# Fitting a minibinder around a tryptophan

A tryptophan on a helix offers a binder two things: a broad ring to lean against and a nitrogen that can donate a hydrogen bond. One sits in our site, on a bacterial polymerase nucleotidyl transferase domain-containing protein.

The target: MVARIVRRFHPDRVILFGSHARGTAGPDSDVDLLVVMPVEGSRREKAVEIGVALHGLRVAKDIVVTTSEDFEWRKEIPGTIERPAALEGRVLYARP

The starting minibinder, 63 residues long: SLSRKEKREEALRLIKKLKAAGAIRIANVIERHVKKRPNLSSDSLDDIRDVLIKHIGRAIAAQ

A model of the two together, with the target as the first chain:
């Protein structure tokens, strides 16, 4: 999963968050991934592209895309996805 | 309808409202981001506006 994202999309980071990062995931819990990468255009469409590239995996997944710039300010704002990802997320990949 | 410049001015006005509502720390984070980036895209400014409006509502409701 992460290796396919890295190979095809060259992200800056891939962060696992939500119930799997907290250790509270059940058998039906989605895998929540925040993909931090440069985006020209729609972040929502990029998230769909990544989800399509991961098709065939037997794990339910929820892909959110953000930029490094947006991650840095949004991680300090309650109610954003970036904040729990920063506070309790597990970094699965970071660009060297 | 609104230009990038008009959206930017609205964001700065909403930051002032958020400070007036008592959410100083959150407003300062967003203000720093907006002021560091004079060429924020229209989509980025729409996202910022949505965050500002949500937090203004939360700050007023908490009073």

Every structure and outcome here is a computer prediction, not a measurement.

At the start, the binder's second and third helices cover the target's Trp73 and the nearby loop residues Ile77 and Pro78, while salt bridges reach the target's Glu69 and Arg43. Each mutant is made from the incumbent, the best design so far, and all changes are in the binder.

## Around Trp73 and its neighboring loop

What does H33F/V51K/H55I do? The binder's His33 touches target Glu69 and hydrogen-bonds to Trp73, Val51 rests on that same ring, and His55 lies against target Ile77 and Pro78, bonding to the proline's backbone. Predicted binding is much weaker, with no reliable placement of the binder. Removing two hydrogen bonds and putting a charge beside the ring could each contribute.

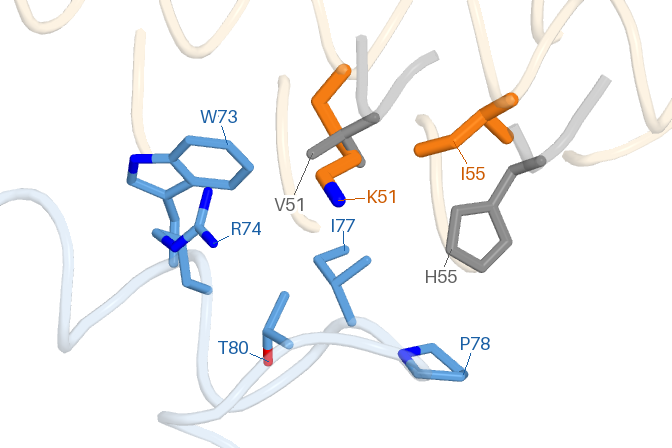
V51K and H55I near target Trp73, Arg74, Ile77, Pro78 and Thr80, with old side chains gray, new ones orange and target residues blue. Only one of the repeated predictions is pictured each time, with dashes for its possible hydrogen bonds; the text follows the consensus of the predictions, so the two can differ.

How about R37G, at a binder loop arginine that forms a salt bridge with target Glu69? The modelled interaction gets much weaker, and the complex is too uncertain to interpret. Glycine has no side chain to offer Glu69 and may also loosen the loop.

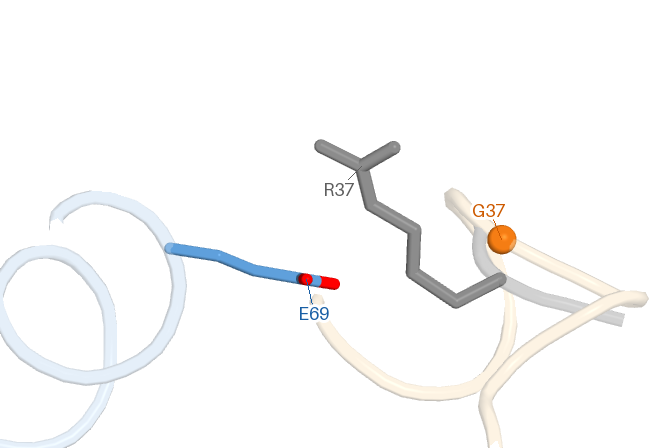
R37G beside target Glu69.

What follows from I26Q, where the binder's second helix presses on target Ile77 and Pro78? Predicted binding is far weaker. No dependable structure emerges, but a polar amide is probably a poor partner for these two nonpolar side chains.

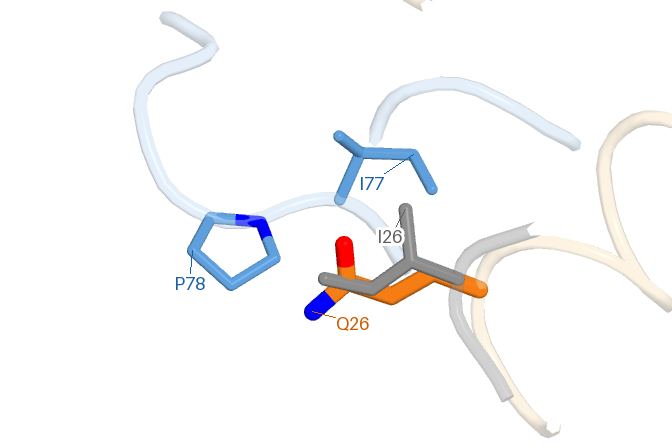
I26Q with target Ile77 and Pro78.

And I26W/R37Y/D47Q, which replaces that isoleucine along with the binder's salt-bridge partners for target Glu69 and Arg43? The modelled interaction is much weaker, leaving the binder's position unclear. Crowding by the new tryptophan and the loss of charge pairs are both plausible causes.

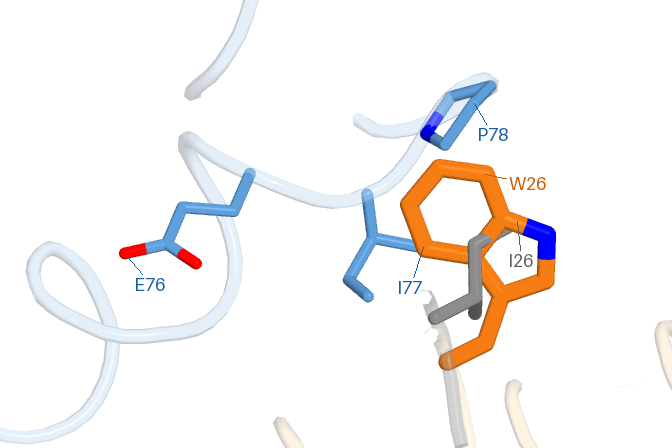
I26W near target Glu76, Ile77 and Pro78.

What happens with V29I/R37N/H55N? The binder's Val29 touches target Glu76 and Ile77, its Arg37 pairs with target Glu69, and its His55 holds the target loop at Ile77 and Pro78. Predicted binding is stronger, and this mutant becomes the incumbent.

Ile29 keeps the valine's partners, Asn37 hydrogen-bonds to Glu69, and Asn55 retains the bond to Pro78's backbone. The binder's Arg58 also settles onto Pro78, while its Val51 leaves Trp73. Compact polar side chains may make these bonds with a better fit, though no single change can take the credit.

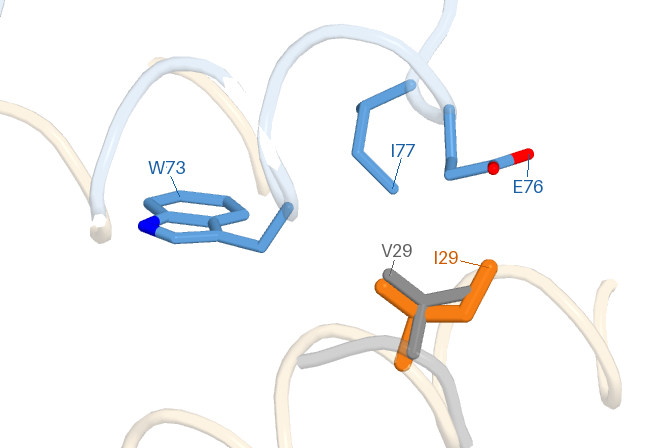
V29I among target Trp73, Glu76 and Ile77.

## The binder's paired helices

What does D47Q do in the third helix, where the aspartate now only grazes target Arg74? The modelled interaction gets weaker. Gln47 touches and hydrogen-bonds to target Arg43, but near these arginines a negative charge is probably worth more than a neutral contact.

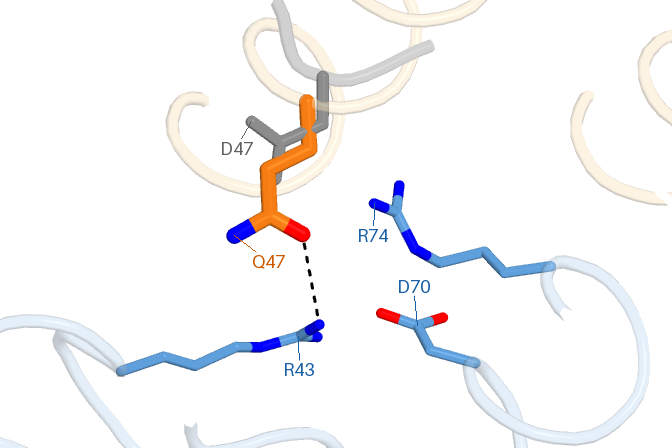
D47Q with target Arg43, Asp70 and Arg74.

How does K54N fare, replacing a third-helix lysine that has no lasting contact with the target? Predicted binding is stronger, and the change is kept. Asn54 only brushes target Pro78 and Gly79, so the contacts do not really explain the gain.

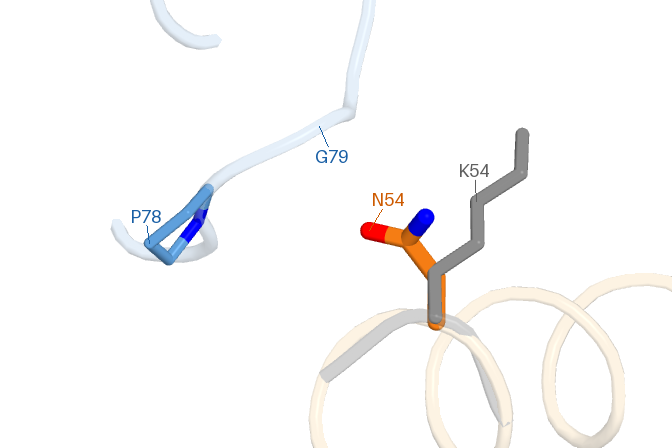
K54N near target Pro78 and Gly79.

What about S44Q, earlier in that helix, at a serine also lacking a regular partner? Predicted binding is essentially unchanged, and the incumbent stays. Gln44 finds no partner either, and a salt bridge between binder Asp47 and target Arg43 appears without evident benefit.

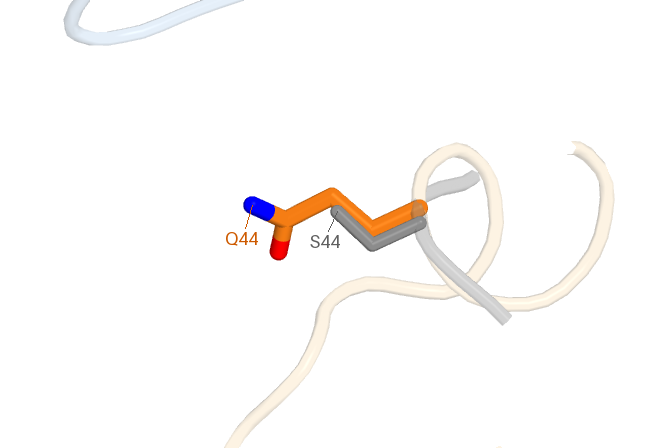
S44Q, with no target residue close enough to draw.

What comes of I30Y, at a second-helix isoleucine nestled against target Trp73 and Ile77? The modelled interaction gets far weaker, with no trustworthy arrangement of the two proteins. Tyrosine's ring and hydroxyl may be too bulky and polar for this spot.

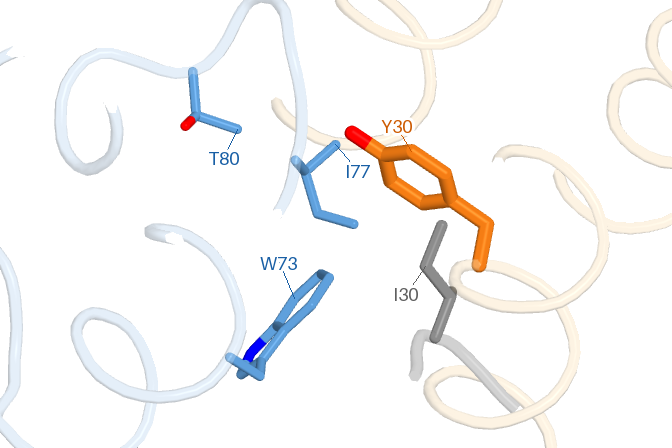
I30Y beside target Trp73, Ile77 and Thr80.

How does the design respond to D43E, which lengthens a third-helix aspartate that has no consistent target contact? Predicted binding is much stronger, making this the new incumbent.

The binder's Glu43 lies against target Ser42, Arg43 and Arg44. It hydrogen-bonds to the serine and to both arginine backbones, and forms salt bridges with both arginines. Binder Ser44 now bonds to target Arg43, and binder Asp47 pairs with both arginines, although binder Arg25 loses its salt bridge to target Glu76. The charge is the same as before, so the likely explanation is reach: one extra methylene brings the carboxylate to the start of a target helix, where backbone NH groups welcome an acid.

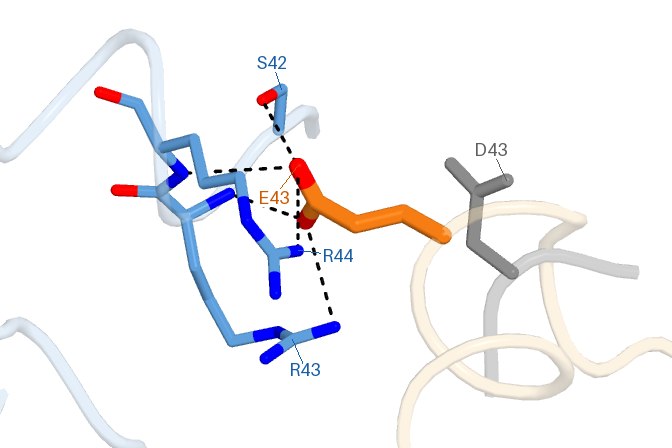
D43E with target Ser42, Arg43 and Arg44.

## The polar flanks and the nonpolar center

What is the effect of R32K/N37R/S44Q? In the binder, Arg32 has no stable target contact, while Asn37 and Ser44 hydrogen-bond to target Glu69 and Arg43 respectively. The modelled interaction gets much weaker.

Arg37 restores the salt bridge to Glu69, but Lys32 and Gln44 hold nothing. Binder Glu43 loses its packing and salt bridge with target Arg43, and binder Ile29 slips off Trp73. S44Q was harmless earlier and may be costly now that the serine has a partner, but this mutant does not isolate it.

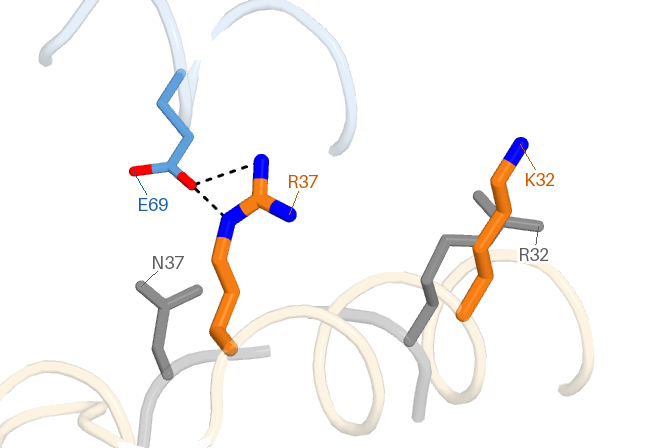
N37R and R32K, with target Glu69.

What about I30F, where the incumbent's isoleucine leans on target Trp73? Predicted binding is weaker. Phe30 reaches both Trp73 and Ile77, but binder Ile26, His33 and Glu43 lose packing against target Pro78, Glu69 and Arg43 respectively. Together with the tyrosine result, this suggests that a ring here disturbs the surrounding fit.

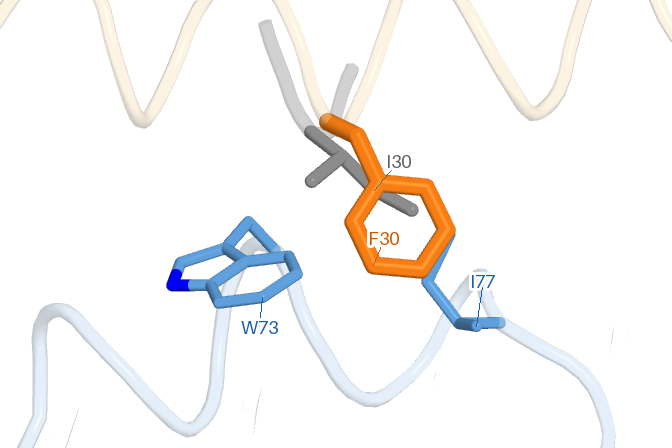
I30F against target Trp73 and Ile77.

Where does E43D/D47P/N55E lead? The binder's Glu43 and Asp47 both engage target Arg43 and Arg44, and its Asn55 bonds to the backbone of target Pro78. Predicted binding is far weaker, and no credible complex forms. A shorter acid, a proline within a helix and the loss of an amide hydrogen-bond donor could all play a part.

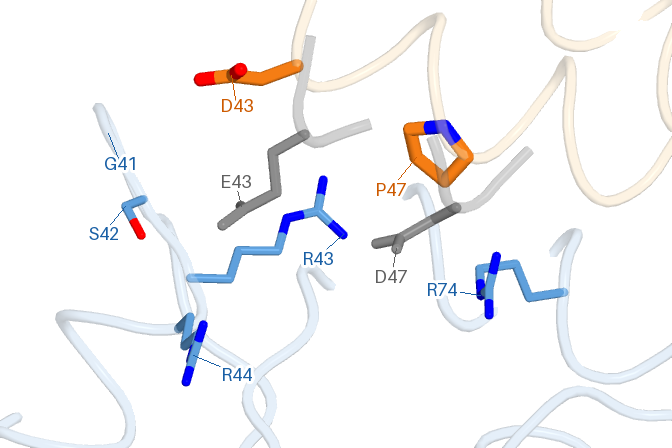
E43D and D47P near target Gly41, Ser42, Arg43, Arg44 and Arg74.

What does V51W make of a third-helix position that just skims target Arg74, Ile77 and Thr80? The modelled interaction becomes much weaker. Trp51 meets Ile77 and bonds to the backbone of target Pro78, but binder Asn55 and Arg58 lose their hold on that proline, and binder Ile30 leaves Trp73. The large ring seems to displace more than it adds.

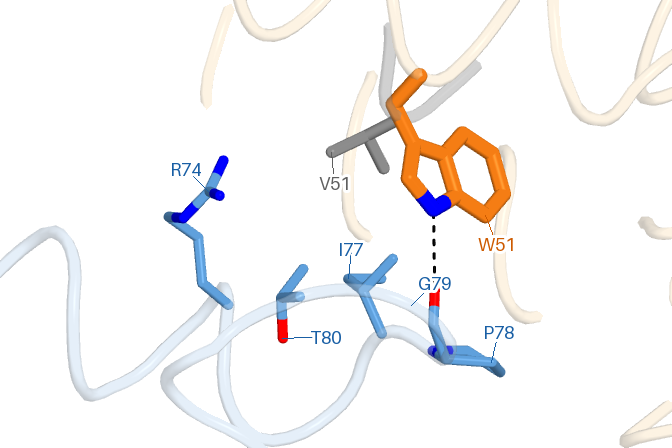
V51W among target Arg74, Ile77, Pro78, Gly79 and Thr80.

## The edges near Pro78 and Glu69

Does R58K matter, late in the third helix, where the arginine rests on target Pro78? Predicted binding is about the same, so the incumbent stands. Lys58 only grazes target Pro78 and Gly79, while binder Arg25 regains its salt bridge to target Glu76. The arginine's packing may count for little.

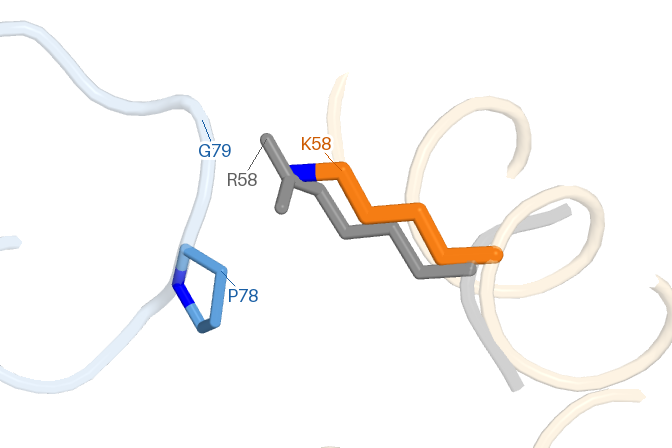
R58K beside target Pro78 and Gly79.

And R58Q, which takes the charge off that same neighbor of Pro78? The modelled interaction holds level, and the change is not kept. Gln58 makes only glancing contact with the proline, suggesting that neither charge nor close packing is essential here.

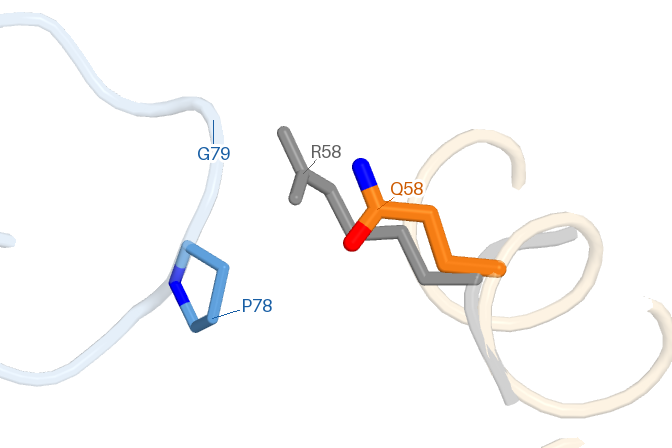
R58Q beside target Pro78.

How does N37R/S44Q/N54D turn out? The binder's Asn37 and Ser44 bond to target Glu69 and Arg43, and its Asn54 lightly touches target Pro78 and Gly79. Predicted binding is much weaker.

Asp54 sits much as the asparagine did, and binder Arg37 and Arg25 pair with target Glu69 and Glu76. Once more, Gln44 has no partner, Glu43 loses its packing and salt bridge with target Arg43, and Ile29 leaves Trp73. The repeated pattern points toward the shared N37R/S44Q pair without separating the two.

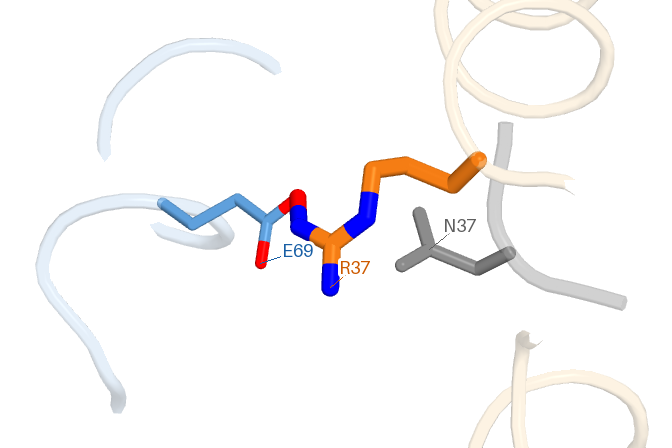
N37R with target Glu69.

What does P38K do at a binder loop proline with no persistent target contact? Predicted binding hardly moves, and the incumbent remains. The salt bridge from binder Arg25 to target Glu76 returns, but Lys38 finds no partner, probably because it lies outside the interface.

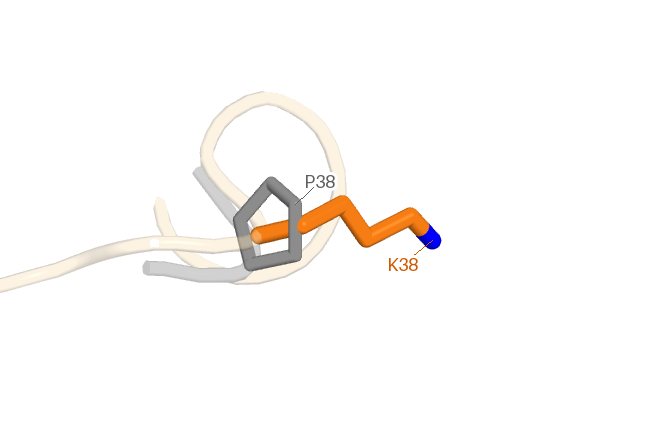
P38K, with no target residue near enough to show.

## What this target wants

The best design carries V29I/R37N/D43E/K54N/H55N, and its predicted binding is much stronger than that of the start.

Its sequence: SLSRKEKREEALRLIKKLKAAGAIRIANIIERHVKKNPNLSSESLDDIRDVLINNIGRAIAAQ

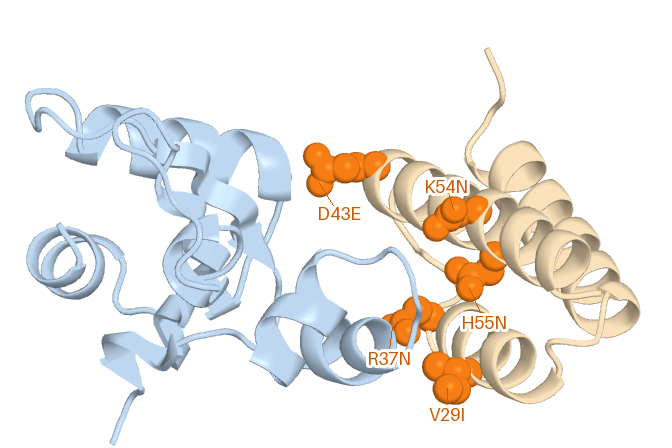
The final complex, with the target pale blue, the binder pale orange and side chains that differ from the start as orange spheres.

At the center, the predictions favor aliphatic side chains. Isoleucines at binder positions 26, 29, 30 and 48 cover target Trp73, Ile77 and Pro78, while binder His33 hydrogen-bonds to the tryptophan. They disfavor glutamine at 26 and aromatic bulk at 30 or 51.

Facing target Ser42, Arg43 and Arg44, they favor acids with enough reach. Glutamate at binder position 43 gives the largest predicted gain, supported by serine at 44 and aspartate at 47, whose charge is best kept.

On the flanks, asparagines at binder positions 37 and 55 supply hydrogen bonds to target Glu69 and the Pro78 backbone, and asparagine is preferred to lysine at 54. Positions 38 and 58 tolerate the changes tried. The predictions argue against glycine at 37, the N37R/S44Q pair, and new contacts that dislodge those already around the tryptophan and the two arginines.